The target is an endonuclease NucS domain-containing protein from Deinococcus.

Target sequence: MGLYAQDADGNYVVVELKRNNATQEAVHQLSRYVEAMSNTLPITARVRGILAAPGITRPAALSLERAGLEFREMQALPSARVTAAQPTLF

Starting nanobody, numbered sequentially along the chain: QVQLQESGGGLVQPGGSLRLSCAASGFAFSLLSMRWYRQAPGEEREFVAFIDSSGSDTNYADSVKGRFTISRDNGKNTLYLQMNSLKPEDTAVYFCVAKNYNRPPSWGQGTQVTVSS

A model of the two together, with the target as the first chain:
Amino acid sequence: MGLYAQDADGNYVVVELKRNNATQEAVHQLSRYVEAMSNTLPITARVRGILAAPGITRPAALSLERAGLEFREMQALPSARVTAAQPTLF
Amino acid sequence: QVQLQESGGGLVQPGGSLRLSCAASGFAFSLLSMRWYRQAPGEEREFVAFIDSSGSDTNYADSVKGRFTISRDNGKNTLYLQMNSLKPEDTAVYFCVAKNYNRPPSWGQGTQVTVSS
């Protein structure tokens, strides 16, 4: 499931969060989310897509770059059994 | 850069049919959503039809719904518009338009469709 936000310039940003290393399937899913968002906006609008995960496979990284999408490395979230602080959100 | 070339326009009688094609090159066609727009003399360009990158989602302007069908063949990098039951008000230059979510749209040169009794 993706999240969406706006960056500092007000562009729409679609974020796909993964708990494990991102694969080609995650890139395809993000691509569909950003396309769907873009299709609800004026044709001149720009939508960014960010894949956020602890890591990414090499094939997925190449696919992400070719699609004009971004990767952000994130630390793995604590397990549900951890009683420490809440995970940081985007 | 995406390069787009429309073809298949021409003169047709009211009630007739035409099939437009749009050949794409210079980018991965399967990553692009595609649209048809048209422009009649003295008018602004208007939306006609939309198809997403996979071909599974389509949308049409009300004025053409039920008469026009957009489709694509990602293996041939080609977009199509089947136009049936043509009316004089369909007379226009038809443009194919490619859109990637993070880039400006790319426009073809257009193909003339004339519906005249």

All structures and effects described here are computed predictions, and real binding may differ.

The Arg35Leu + Asn102Gln variant's predicted affinity for the target was about the same as the starting design's. In the binder's CDR1, leucine kept arginine's packing against target Ile43 but could not hydrogen-bond to target Asn39. In CDR3, the longer Gln102 reached target Arg46, Arg48 and Glu70, while binder Lys99 traded its bonds to the backbone of target Ile43 and Ala45 for one to Ser38. Gains and losses may have cancelled, and neither change was kept.

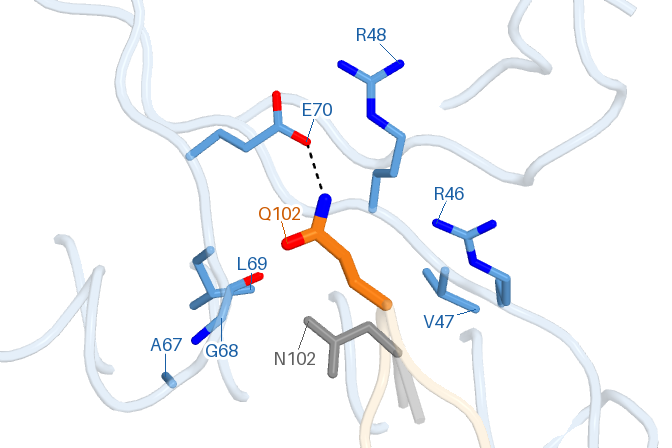
Asn102Gln near target Arg46, Arg48 and Glu70, with the old side chain gray, the new one orange and the target's residues blue. These views use one predicted model apiece and draw its polar contacts as dashes; a bond that most other predictions lack is treated as absent in the text.

The bottom line on Asn102Ala + Pro104Tyr was improved predicted binding. Binder position 102 only grazed the target with either side chain. Pro104 had made no lasting contact, whereas tyrosine lay against target Arg46 and hydrogen-bonded to it, as suits an aromatic ring with a polar tip. That probably outweighed the loss of binder Arg35's bond to target Asn39, though the changes were not tested separately. This became the best design so far.

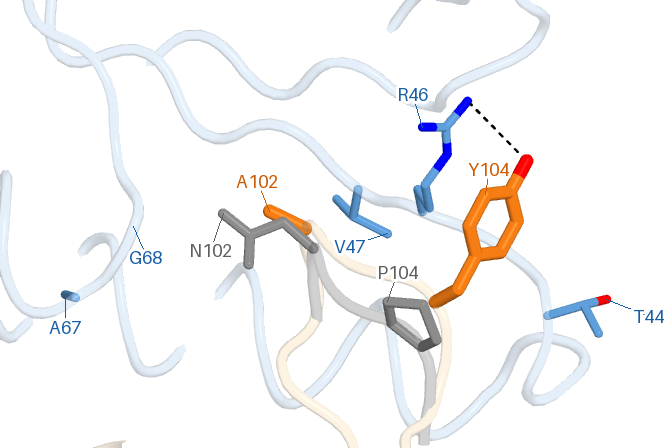
Asn102Ala + Pro104Tyr beside target Thr44, Arg46 and Val47.

Next came Tyr101Pro, predicted to bind more loosely than the best design so far. The binder's tyrosine had packed against target Val34, Glu35 and Leu69 and bonded to the backbone of Ala67. Proline kept the backbone pairing with target Val47 and touched Val34 and Ser38, but seemed too small to fill the site. Binder Ser53 also let go of target Glu35, and new bonds from binder Ser33 and Arg35 did not make up the difference. Tyrosine stayed.

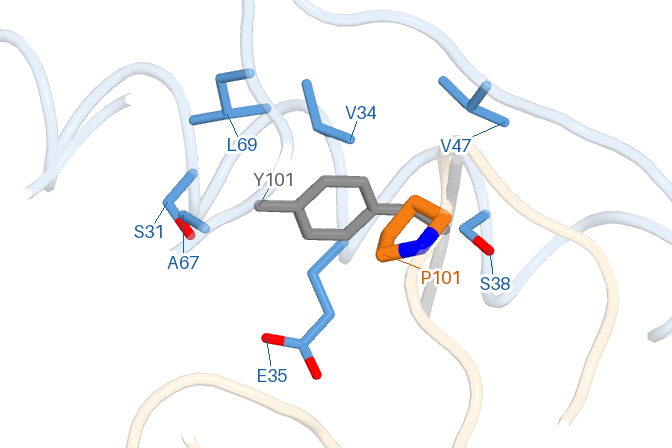
Tyr101Pro among target Val34, Glu35, Val47 and Leu69.

The Asp52Asn + Tyr101Phe variant's predicted affinity fell sharply. Asp52, in the binder's CDR2, had sat close to the like-charged target Glu35, so a neutral amide might have seemed a relief. Phenylalanine removed the hydroxyl at binder position 101. The variant could not be placed reliably on the target, leaving no contacts to explain the drop, and it was discarded.

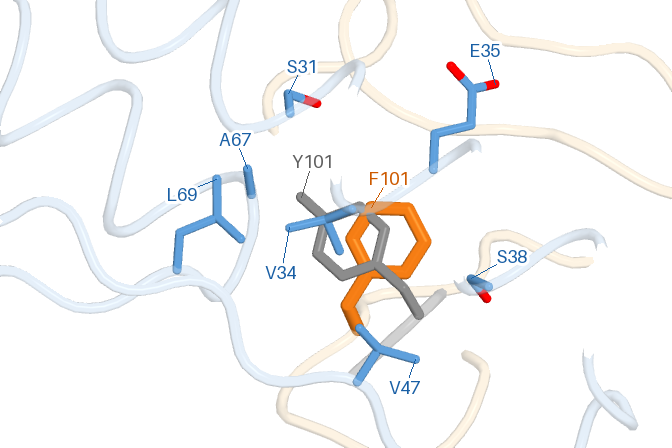
Tyr101Phe with target Val34, Glu35, Ala67 and Leu69.

For Tyr101Leu + Ala102Ile, the upshot was much poorer predicted binding, with no trustworthy model of the complex. Leucine is hydrophobic but lacks the broad, flat ring that had rested on target Val34 and Leu69. Isoleucine added branched bulk right beside the binder backbone that paired with target Val47. Either could have upset CDR3, and neither was kept.

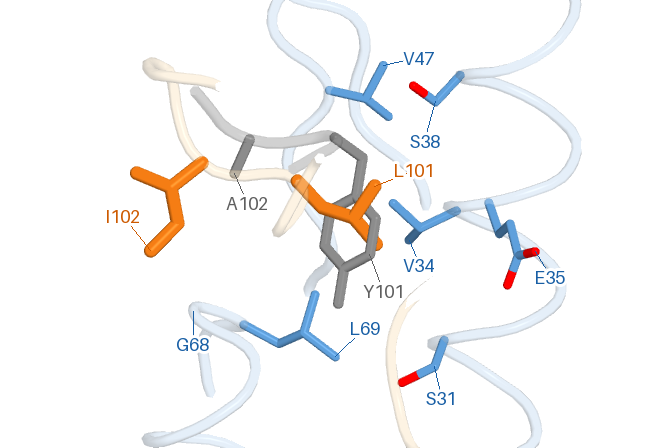
Tyr101Leu + Ala102Ile near target Val34, Val47, Gly68 and Leu69.

Pro105Tyr was evaluated alone and was predicted to be a far looser binder than the best design so far. The binder's proline had nestled against target Ile43, but with tyrosine no convincing binding position emerged. A large ring may not fit there, or CDR3 may rely on proline's restricted backbone to hold its shape. Proline remained.

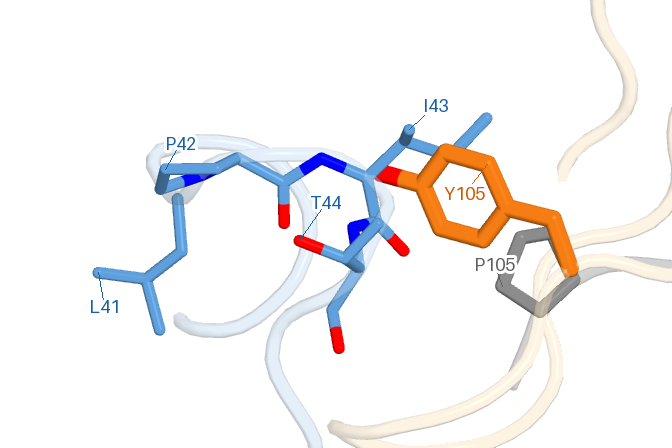
Pro105Tyr laid onto the earlier design's pose, near target Pro42, Ile43 and Thr44.

The Ala28Pro + Tyr101Phe variant's predicted affinity increased. Binder position 28, in CDR1, stayed clear of the target, so any effect there was presumably indirect, perhaps a stiffer loop. Phe101 gave up tyrosine's bond to target Ala67 and its packing on Glu35, but packed against Val34, Val47 and Leu69 and kept the backbone pairing. This greasy patch appeared to need the ring more than the hydroxyl. The result also cast suspicion on Asp52Asn in the earlier pairing with phenylalanine. Both changes were carried forward.

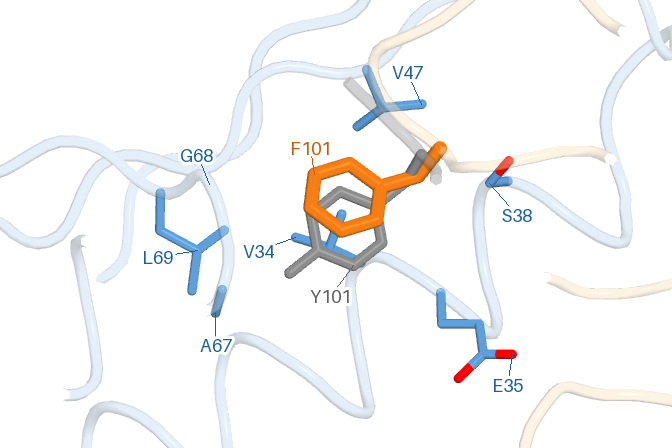
Tyr101Phe among target Val34, Val47 and Leu69.

With Leu31Tyr + Ser53Lys, the bottom line was a steep decline in predicted binding. Binder Leu31 had only brushed target Arg66, but binder Ser53 had held target Glu35 through both backbone and side chain. Lysine offered the opposite charge to that glutamate, yet may have been too long for a spot where serine fitted closely. With no dependable complex to inspect, the bulkier Tyr31 could equally have been responsible. Both were dropped.

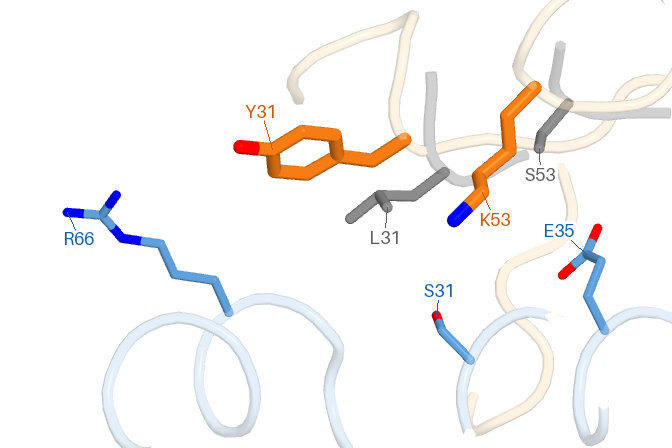
Leu31Tyr + Ser53Lys with target Ser31, Glu35 and Arg66.

The next variant, Phe101Trp + Pro105Val, was expected to bind far more loosely than the best design so far, and its position on the target was uncertain. Tryptophan may have overfilled the space that phenylalanine occupied between target Val34, Val47 and Leu69. Valine could in principle pack against target Ile43, but lacks proline's hold on the backbone. Their effects could not be separated, and neither was adopted.

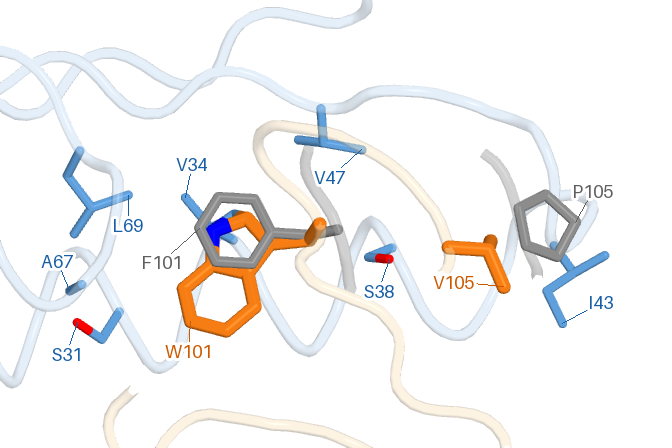
Phe101Trp + Pro105Val near target Val34, Ile43, Val47 and Leu69.

The Tyr104Pro + Pro105Ala variant's predicted affinity decreased. Back at binder position 104, proline still touched target Arg46 but could not supply tyrosine's hydrogen bond. Ala105 kept the packing against target Ile43 and added a backbone hydrogen bond to it, so a small residue could apparently be accommodated. Losing the tyrosine was a plausible cause, though a more flexible loop may have contributed. The best design so far was unchanged.

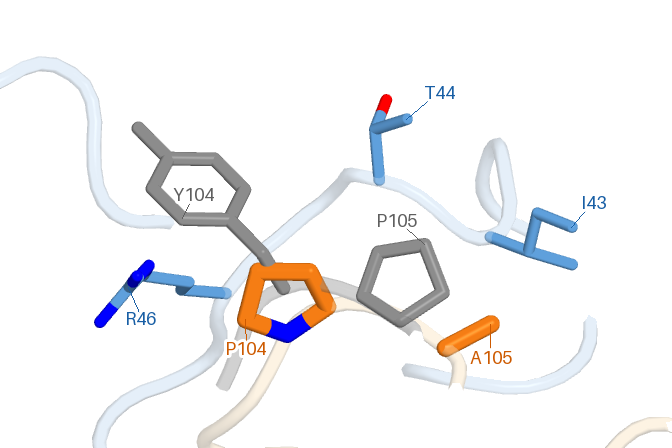
Tyr104Pro + Pro105Ala beside target Ile43, Thr44 and Arg46.

Arg35His + Phe50Ser came down to much poorer predicted binding, without a credible bound arrangement. Binder Arg35 had lain against target Ile43, and Phe50 in CDR2 had covered target Asn39. Both replacements were shorter, and serine offered almost no hydrophobic surface, so together they may have hollowed out this side of the interface. They were set aside.

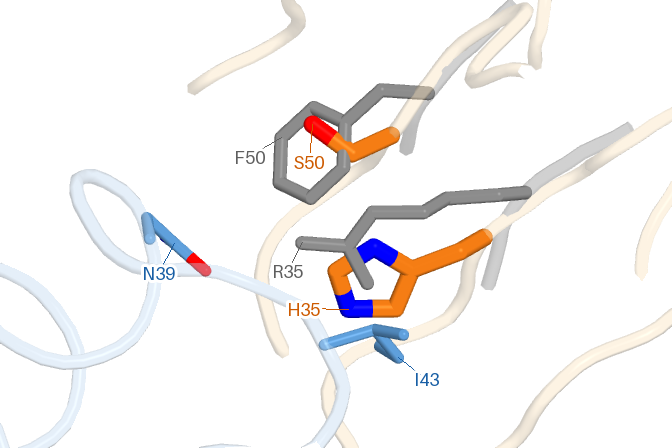
Arg35His + Phe50Ser facing target Asn39 and Ile43.

Asn100His, tested on its own, was predicted to give a tighter binder than the best design so far. The CDR3 asparagine had made no consistent contact, while histidine hydrogen-bonded to the backbone of target Ala67, the residue that Tyr101 had once engaged. Neighbouring Phe101 also picked up packing against target Glu35. Histidine's slightly longer reach probably supplied a polar anchor beside the hydrophobic patch, and the change was kept.

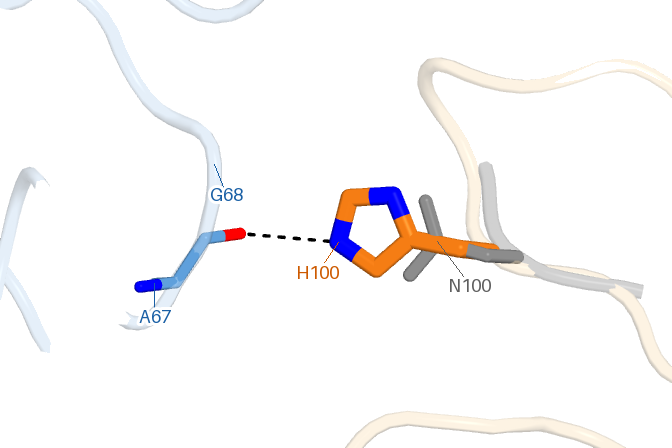
Asn100His next to target Ala67 and Gly68.

The Ala102Glu + Arg103Ile variant's predicted affinity dropped a long way. Both CDR3 positions had been at the fringe of the interface. Glu102 now packed against target Gly68 and Ile103 just skimmed target Arg46, but binder Tyr104 lost its hydrogen bond to Arg46. The added negative charge, near target Glu70, may also have been unwelcome. These modest contact shifts did not fully explain so large a fall, and the variant was rejected.

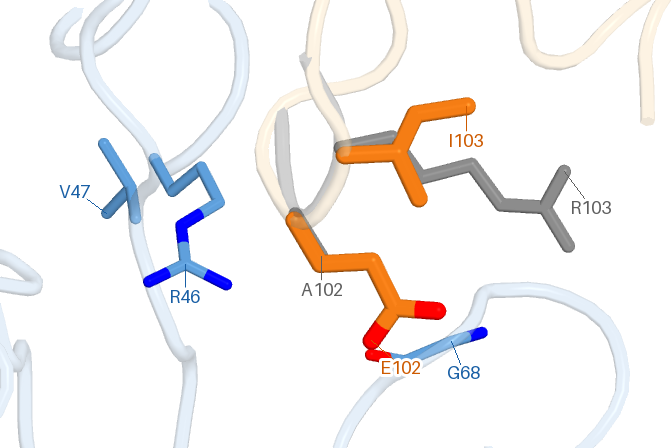
Ala102Glu + Arg103Ile near target Arg46, Val47 and Gly68.

For Phe50Trp + Lys99Thr, the verdict was far weaker predicted binding, and no reliable complex formed. Lys99 in the binder's CDR3 had packed along target Ile43 and hydrogen-bonded to the backbone of Ile43 and Ala45. Threonine is probably too short to do the same, while tryptophan may have crowded target Asn39. Neither change was carried forward.

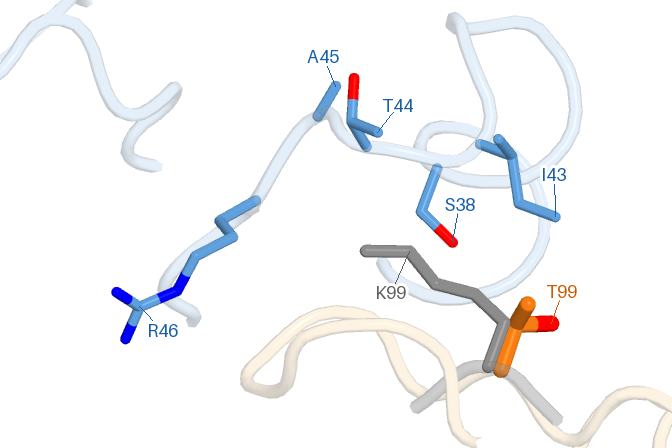
Lys99Thr with target Ile43, Thr44 and Ala45.

Leu31Arg + Phe50Ile was predicted to bind about as tightly as the best design so far. Binder Ile50 packed against target Asn39 as phenylalanine had, suggesting that an aromatic ring was not essential there. Binder Arg31 exchanged leucine's packing on target Ala67 for a position near the like-charged Arg66. Elsewhere, binder Ser33 gained a bond to target Glu35 and Lys99 lost its bond to Ile43. With no clear net benefit, the changes were not kept.

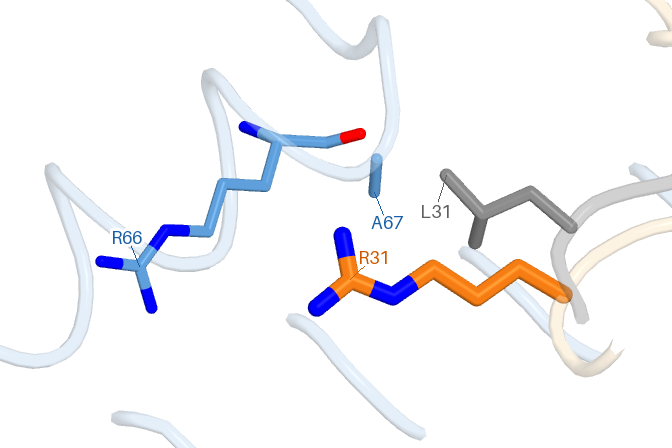
Leu31Arg beside target Arg66 and Ala67.

The Phe101Asn + Pro105His variant's predicted affinity was greatly reduced, and it found no well-defined place on the target. Asparagine put a small polar group where the binder's ring had packed against target Val34, Glu35, Val47, Gly68 and Leu69. Histidine put a larger, polar ring where proline had met target Ile43. Both hydrophobic contacts were probably compromised, and the variant was discarded.

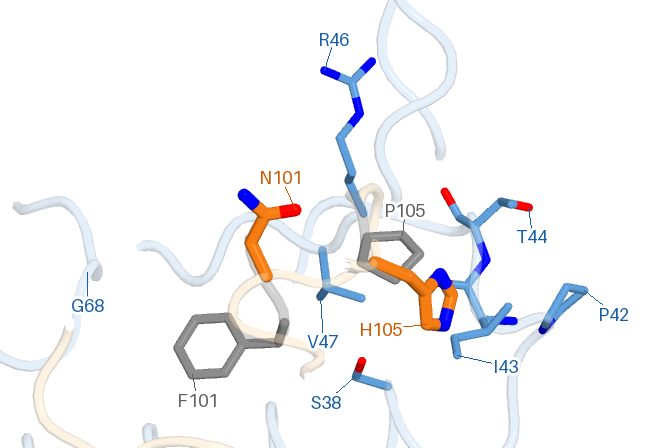
Phe101Asn + Pro105His laid onto the earlier design's pose, near target Ile43, Val47 and Gly68.

The best design overall was the Asn100His variant, which carried Ala28Pro + Asn100His + Tyr101Phe + Asn102Ala + Pro104Tyr. It had a confidently modelled interface and was predicted to bind far better than the starting nanobody.

Final sequence: QVQLQESGGGLVQPGGSLRLSCAASGFPFSLLSMRWYRQAPGEEREFVAFIDSSGSDTNYADSVKGRFTISRDNGKNTLYLQMNSLKPEDTAVYFCVAKHFARYPSWGQGTQVTVSS

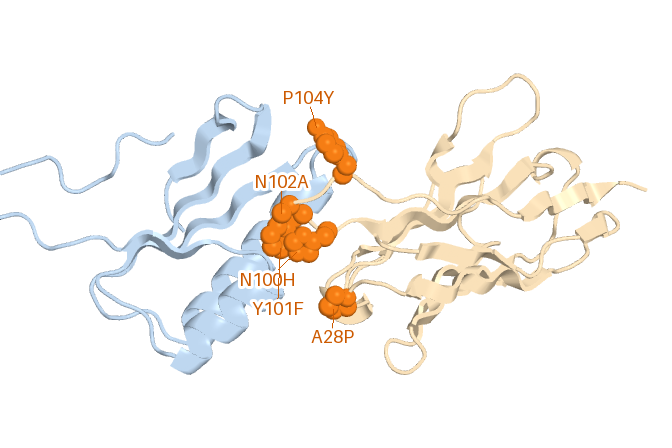
The final complex, with the target pale blue, the binder pale orange and the side chains that differ from the start as orange spheres.

For this target, the predictions favored a binder led by CDR3. At binder position 101, they favored a phenylalanine-sized ring against target Val34, Val47 and Leu69, with the backbone paired to Val47. Around it, the preferred design had His100 reaching the backbone of target Ala67, a small Ala102, and Tyr104 packing against and bonding to target Arg46. Target Ile43 was the other hub, surrounded by binder Arg35, Tyr37, Pro105 and the long Lys99, which also bonded to the target's backbone. On the target's helix, the predictions supported a sizeable hydrophobic residue at binder position 50 over Asn39, and the small, polar Ser53 against Glu35.

The clearest things to avoid were proline at binder position 101 and tyrosine at 105, each predicted to be harmful alone. Evidence from paired changes was less certain, but argued against leucine, asparagine or tryptophan at 101, shortening Lys99, lengthening Ser53, and combining Glu102 with Ile103. The predictions also favored leaving Asp52 in place, despite the like charge of target Glu35 nearby.